A phenylalanine standing proud of a helix is the landmark of this site. A lysine, a glutamine and an aspartate lie close to it in the sequence, so a binder meets a greasy surface with a polar and charged rim. The target is the co-chaperone DjlA N-terminal domain-containing protein from Rhodobacterales, and the binder is a nanobody. All structures here, and all gains, losses and ties, are computed, not measured; whether any of these designs really binds is unknown.

Target sequence: MIRVNILQRNNKDKGGPPLPDLPHALTPEDCLIAVMMTVSLSDGQIRTSELLRIEEIVDHLPVFASYDADRIKQVSQTVFDLMSEEDGLDALFGLVRENLPNHLWETAYAMACDVAAADAVMREGELRLLEEIRYELNIDRLHAAAIERGARARHMTL

Starting nanobody: EVQLVESGGGLVQPGGSLRLSCAASGRTSSIKAMGWYRQAPGKGRELVAGILSNGSITGYADSVKGRFTISRDNAKNTLYLQMNSLRPEDTAVYYCAFALRATEIFMSGDADYWGQGTLVTVSS

Predicted structure:
């Protein structure tokens, strides 16, 4: 597996546009938003319901109680830029592992599952990305299954 | 210094199709994303569809997904919106927008360049 850490890249070579800068110091909240955004962008197609779900999560969960809603746009811009690059996802997960406390790694997975289930249908690209998140954040397979089932249960319709 | 000119609007019956075009002129090398917005009478402007300049990500309003397709022609510097299965609620002025940042198309709606708009009317 070839890993590219965007923070380690040397931009001295002027072969193309500069890579976008990541936020200077990612907060744990920034990392949670970034993980949710990767799910929304994973298929190369996005729905407005997925973006609204991320905003809804930020508005309602205690982990975001003092989070500046305007920062969502800055984090989202960084994720858009990274997801358009071939190895940007690896760099994003490196930053998440560095900046998100381990006790919140299952929280990140739970939020990703909620975004993927926003319209009660998980697409194949979202499922593959959820598997990658599980691997990168070392989530126990039994815990992941429970989290996935819970997300599905919350998004059933009458 | 980017100028956008929309075309292809008109009157169409429900269930019909239209293809909107947006011809861009000027220097577009810094454009990161582009899209189509619409504004119905008495309503705010809403994103219909967006696309990154490299084509890697597209996005659609839930109300049009499956019916509308955004695309671009890099050689002609033209953005398209194919609209199928049109409904009366799709009646609006449609605007082409180009932006230096993706969030300006997909999130805030503060695109850097706008066309003048083309009217689409869906009526029996």
């Amino acid at each position: 597996m070839i890993r590219v850490n965007i923070l380690q890249r040397n931009n001295k070579d002027k072969g193309g546009p500069p890579l976008p800068d990541l936020p200077h110091a990612l907060t744990p909240e920034d990392c949670l938003i970034a993980v949710m955004m990767t799910v929304s962008l994973s298929d190369g197609q996005i729905r407005t319901s997925e973006l609204l779900r991320i905003e809804e999560i930020v508005d309602h969960l205690p982990v975001f109680a003092s989070y500046d809603a305007d920062r969502i746009k800055q984090v989202s811009q960084t994720v858009f830029d990274l997801m358009s690059e071939e190895d940007g996802l690896d760099a994003l997960f490196g930053l998440v592992r560095e900046n998100l406390p381990n006790h919140l790694w299952e929280t990140a997975y739970a939020m990703a599952c909620d975004v993927a289930a926003a319209d009660a249908v998980m697409r194949e690209g979202e499922l593959r990305l959820l598997e990658e998140i599980r691997y990168e954040l070392n989530i126990d397979r039994l815990h992941a299954a429970a989290i996935e089932r819970g997300a599905r249960a919350r998004h059933m319709t009458l | 210094e980017v100028q956008l000119v929309e075309s292809g609007g008109g009157l169409v019956q429900p269930g019909g199709s239209l293809r909107l075009s947006c011809a861009a002129s000027g220097r577009t090398s810094s454009i990161k994303a582009m899209g189509w917005y619409r504004q119905a009478p008495g309503k705010g402007r809403e994103l219909v569809a967006g696309i990154l300049s490299n084509g890697s990500i597209t996005g659609y309003a839930d109300s049009v997904k499956g019916r509308f397709t955004i695309s671009r022609d890099n050689a002609k510097n033209t953005l398209y919106l194919q609209m199928n299965s049109l409904r009366p609620e799709d009646t609006a002025v449609y605007y082409c927008a180009f932006a230096l940042r993706a969030t300006e198309i997909f999130m805030s709606g503060d695109a850097d360049y706008w066309g003048q708009g083309t009217l689409v009317t869906v009526s029996s």

Residues are numbered sequentially along each chain. The landmark is the target's F80, with K73, Q77 and D81 nearby and L41, G44 and I46 across the hydrophobic patch. In the starting design, the binder's CDR2 places I57 against L41, G44 and F80, while the T58 backbone hydrogen-bonds to the backbone of G44 and I46. In CDR3, A102 and T103 reach F80 and Q77, F106 covers I46 and F80, and M107 rests on S76. Each round alters the working design, meaning the best one so far.

### Round 1: S56→Y

Adding S56→Y to the binder should make binding weaker, by prediction, so S56 stays. This CDR2 serine only grazes the target's G44 and S84. Tyrosine settles against S84, yet the added contact brings no predicted benefit. A plausible reading is that a large aromatic ring gains little from a small, polar serine, though the contacts alone do not explain the loss.

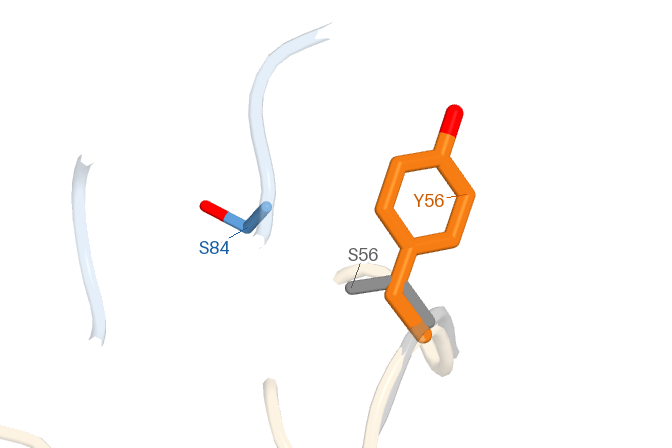
The S56→Y mutation beside target residue S84, with the old side chain in gray, the new one in orange and the target in blue. The close-ups each come from a single predicted structure, whose polar contacts are dashed; the text follows the consensus of the predictions, so the two can differ.

### Round 2: L52→F, A99→G, A102→F, M107→L

The model says this set, one mutation in CDR2 and three in CDR3, leaves the interface with the target about as strong as before. It is not carried forward. F52 gains contact with F80 and S84, and F102 spreads over Q77, F80 and D81 where A102 touched only F80 with its side chain. Against that, L107 leaves S76 for L51, and T103 loses a hydrogen bond to Q77. Position 99 has no steady contact either way. Gains and losses may offset each other, but the set cannot show which mutation does what.

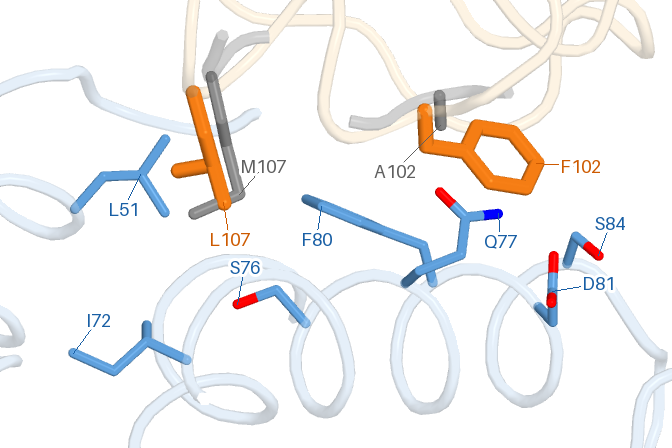
The A102→F and M107→L mutations, with target residues L51, I72, S76, Q77, F80, D81 and S84.

### Round 3: I57→M

With I57→M in place, predicted binding to the target is stronger than for the working design, and the mutation is kept. I57, in CDR2, touches L41, G44 and F80. M57 keeps L41 and G44, exchanges F80 for I46, and extends to M83 and S84. Some polar contacts at the framework edge disappear, including a backbone hydrogen bond between Y60 and I46. The likely advantage is methionine's long, flexible, nonpolar side chain, which can follow a broad hydrophobic surface.

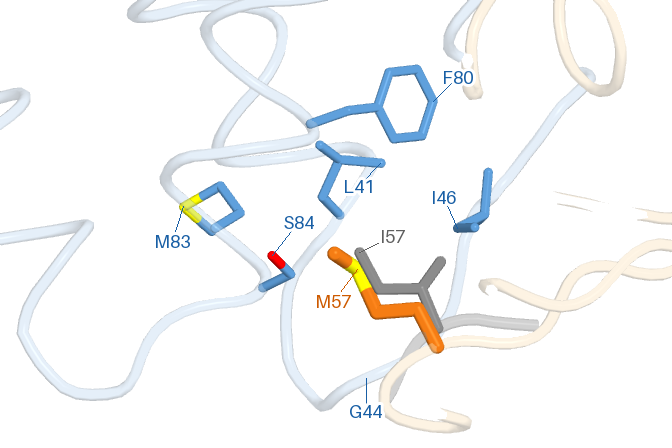
The I57→M mutation, with target residues L41, G44, I46, F80, M83 and S84.

### Round 4: L52→I

L52→I is predicted to be favorable for binding, and it joins the working design. Residue 52 lies in CDR2 and touches the target's I46 both before and after. The visible differences are in its neighbors: N54 now hydrogen-bonds to the backbone of S84, S56 meets S84, and M107 reaches F80. Leucine and isoleucine match in size and polarity, so the benefit may come from how the differently branched side chain settles the loop, not from a new contact of its own.

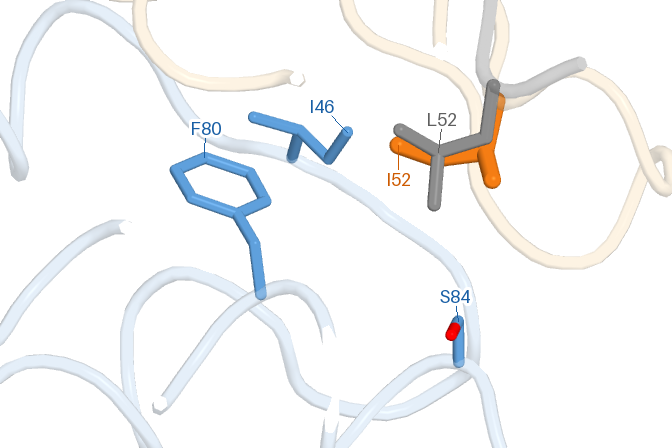
The L52→I mutation, with target residues I46, F80 and S84.

### Round 5: M107→L

The complex between the target and the M107→L variant is predicted to bind less tightly than the working design, so M107 remains. This CDR3 methionine spans E55, S76 and F80; leucine touches only L51, as it does in round 2. Both side chains are nonpolar, which suggests that the shorter one loses out on reach.

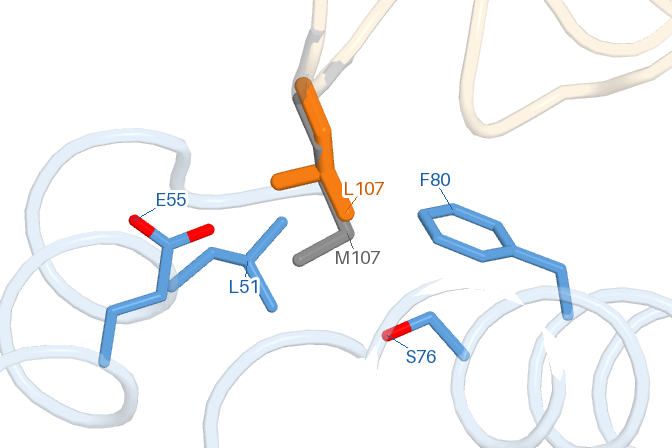
The M107→L mutation, with target residues L51, E55, S76 and F80.

### Round 6: T58→M, R101→F, A102→Y, T103→S

Engineered together into the working design, these four mutations tighten predicted binding to the target, and all are carried forward. In CDR2, M58 keeps the backbone hydrogen bonds to G44 and I46. In CDR3, F101 adds K73 to R101's contact with Q77, and Y102 covers Q77, F80 and D81 while hydrogen-bonding to D81. S103 gives up most of what T103 held, including its hydrogen bond to Q77. Y102 looks well suited to this spot, since its ring can meet F80 and its hydroxyl can meet a charged neighbor, but the set does not isolate its share.

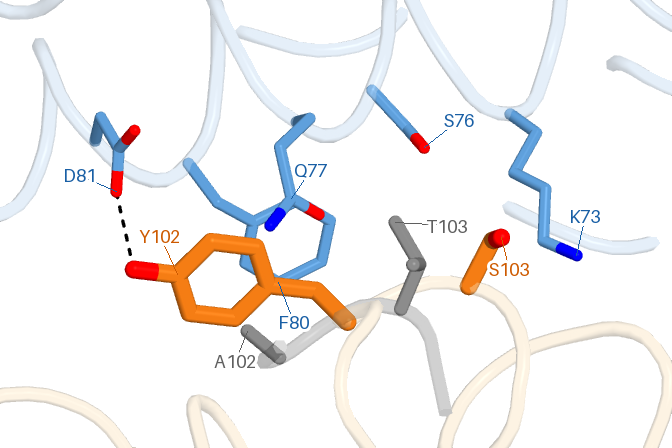
The A102→Y and T103→S mutations, with target residues K73, S76, Q77, F80 and D81.

### Round 7: M57→I

Adding M57→I to the binder should make binding weaker, according to the prediction, and M57 stays. This reverses round 3 in the newer background. I57 touches the same five target residues as M57, namely G44, I46, F80, M83 and S84, while F106 loses T48. The contact list therefore explains little, though the result agrees with round 3 that the longer, more flexible side chain suits this place better.

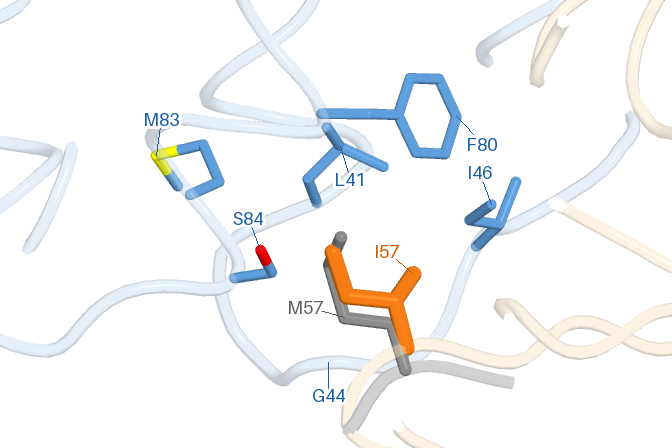
The M57→I mutation, with target residues L41, G44, I46, F80, M83 and S84.

### Round 8: Y102→F

The model says Y102→F greatly weakens the interface with the target, so Y102 is retained. The mutation removes a single hydroxyl from CDR3. Y102 touches Q77, F80 and D81 and hydrogen-bonds to D81; F102 turns instead to M37, L41, I46 and L51, keeping only its backbone hydrogen bond to Q77. The binder's K32 also loses its salt bridge with D81, and M57 lets go of M83 and S84. The hydroxyl probably matters because it gives the ring a polar partner at the rim.

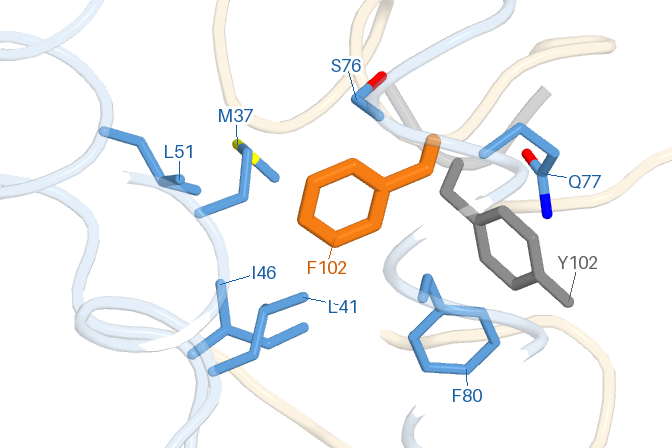
The Y102→F mutation, with target residues M37, L41, I46, L51, S76, Q77 and F80.

### Round 9: S103→T

With S103→T in place, predicted binding to the target is about the same as for the working design, which keeps S103. Both side chains in this part of CDR3 only skim K73 and S76, with threonine also brushing I72. M107 loses contact with M37 and I72, without a clear predicted penalty. One extra methyl group seems to count for little where contact is this light.

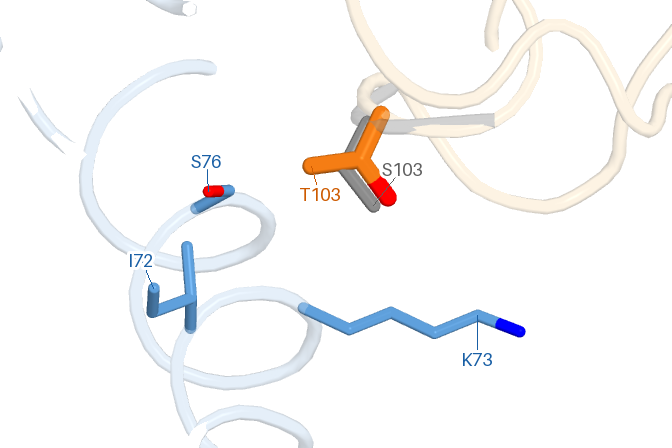
The S103→T mutation, with target residues I72, K73 and S76.

### Round 10: G59→Y

G59→Y is predicted to be neutral for binding, and G59 stays. At the end of CDR2, glycine scarcely meets I46, whereas tyrosine lies against I46 and T48. The larger contact earns no predicted gain; perhaps the ring remains too exposed to contribute much.

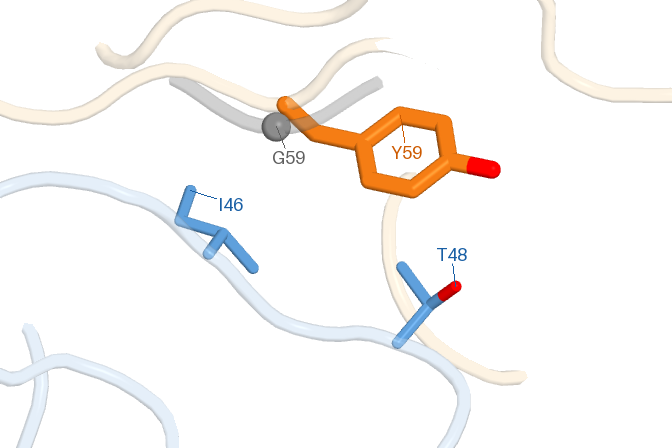
The G59→Y mutation, with target residues I46 and T48.

### Round 11: I52→Y, G59→R, L100→I, Y102→L

The complex between the target and this four-mutation variant is predicted to bind far less tightly than the working design, and the set is dropped. The variant's placement on the target is too uncertain for its contacts to be read. Y102→L does remove the hydroxyl that can bond to D81, in keeping with round 8, but the blame cannot be divided among the four.

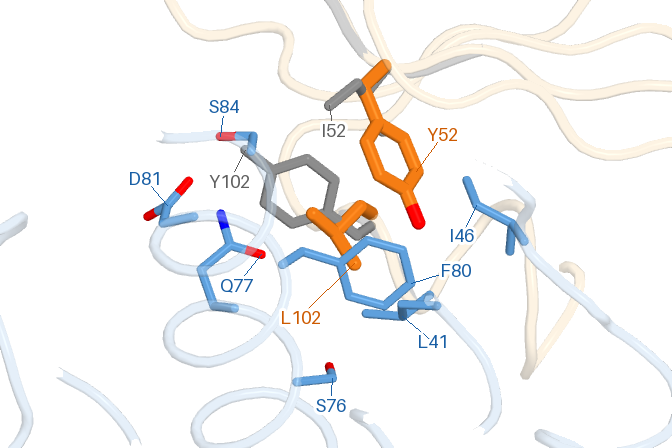
The Y102→L and I52→Y mutations, with the variant laid onto the earlier design's pose and target residues L41, I46, S76, Q77, F80, D81 and S84.

### Round 12: G59→E

Engineered into the working design, the G59→E mutation greatly loosens predicted binding to the target, so G59 stays. E59 looks productive on paper: it touches I46 and hydrogen-bonds to T48, both side chain and backbone. Yet M57 loses F80 and F106 loses T48. A charged side chain beside the hydrophobic I46 may cost more than its hydrogen bonds return, whereas the uncharged tyrosine of round 10 is tolerated.

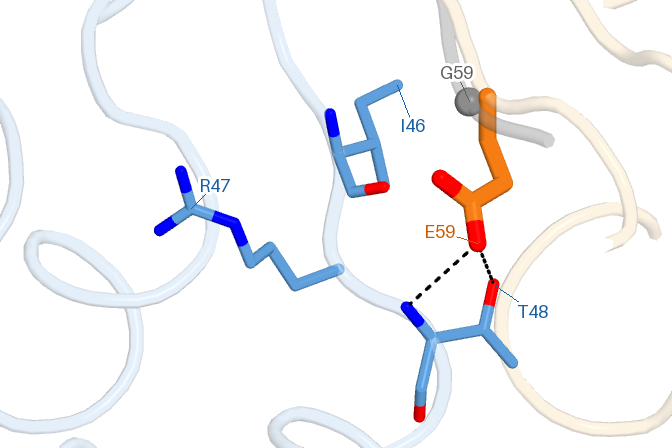
The G59→E mutation, with target residues I46, R47 and T48.

### Round 13: L100→F

Adding L100→F to the binder should make binding no different, by prediction, and L100 is kept. This CDR3 residue serves the interface through its backbone, which hydrogen-bonds to Q77 with either side chain. Since neither side chain meets the target, the added ring has little to act on.

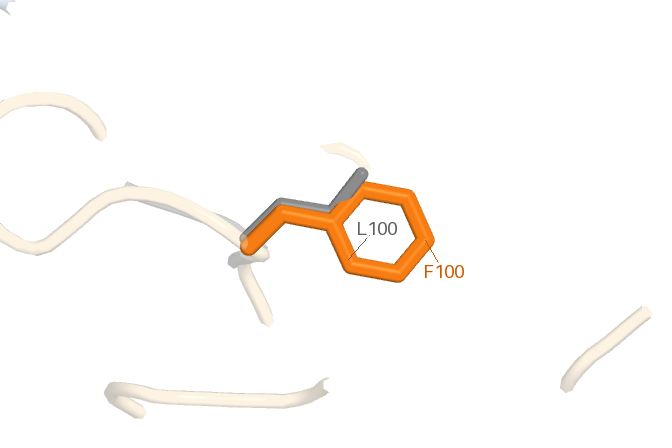
The L100→F mutation, where no target residue is close enough to be drawn.

### Round 14: I52→F

The model says I52→F weakens the interface with the target, and I52 remains. F52 makes fuller contact with I46, F80 and S84 than isoleucine does, but neighboring M57 gives up F80, M83 and S84 and gains only Q45. The bulk of the ring probably crowds out a more useful side chain.

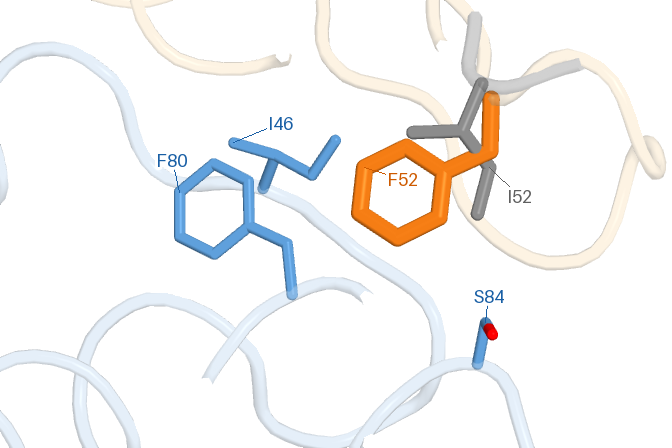
The I52→F mutation, with target residues I46, F80 and S84.

### Round 15: M58→F, F101→A, E104→T, F106→Y

With these four mutations in place, predicted binding to the target is far weaker than for the working design, and none is adopted. The variant has no dependable placement, so its new contacts cannot be described. What it puts at risk is clear: F101's contact with K73 and Q77, E104's salt bridge with K73, and F106's cover over I46, T48 and F80. Removing a negative charge that faces a lysine is a plausible part of the harm, but no single mutation can be singled out.

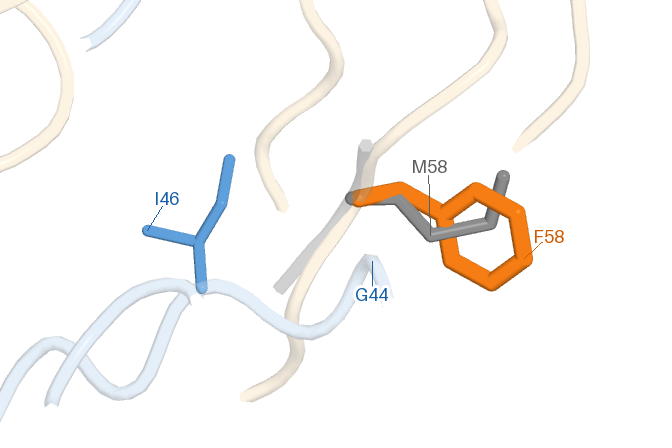
The M58→F mutation, with the variant laid onto the earlier design's pose and target residues G44 and I46.

### The final design

The best design is the one formed in round 6, carrying L52→I, I57→M, T58→M, R101→F, A102→Y and T103→S. It is predicted to bind far better than the starting nanobody.

Final nanobody: EVQLVESGGGLVQPGGSLRLSCAASGRTSSIKAMGWYRQAPGKGRELVAGIISNGSMMGYADSVKGRFTISRDNAKNTLYLQMNSLRPEDTAVYYCAFALFYSEIFMSGDADYWGQGTLVTVSS

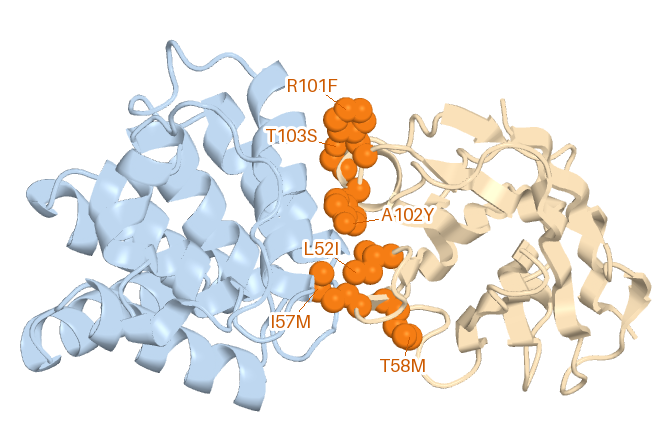
The whole final complex, with the target in pale blue, the binder in pale orange and the side chains that differ from the start as orange spheres.

### What this target wants from a binder

The predictions favor a hydrophobic center with a few well-placed polar contacts at its rim. Position 57 wants a long, flexible, nonpolar side chain: methionine beats isoleucine in both directions. Position 52 favors compact isoleucine; phenylalanine there appears to displace M57. Position 107 favors methionine over leucine.

Position 102 wants an aromatic ring with a hydroxyl, able to meet F80 and D81 together. Losing that hydroxyl is the clearest single fault seen here, and K32's salt bridge with D81 goes with it. Aromatic F101 and F106 and acidic E104, opposite K73, are sensible to keep, although they were tested only in groups. The same doubt covers M58, whose visible hydrogen bonds come from its backbone.

Positions 100 and 103 tolerate the single changes tried, so they offer little to gain. Position 59 accepts glycine or tyrosine but should avoid glutamate, and position 56 is better left as serine than made tyrosine. More contact is not always better: several mutations add it and gain nothing, often while a neighbor loses its hold.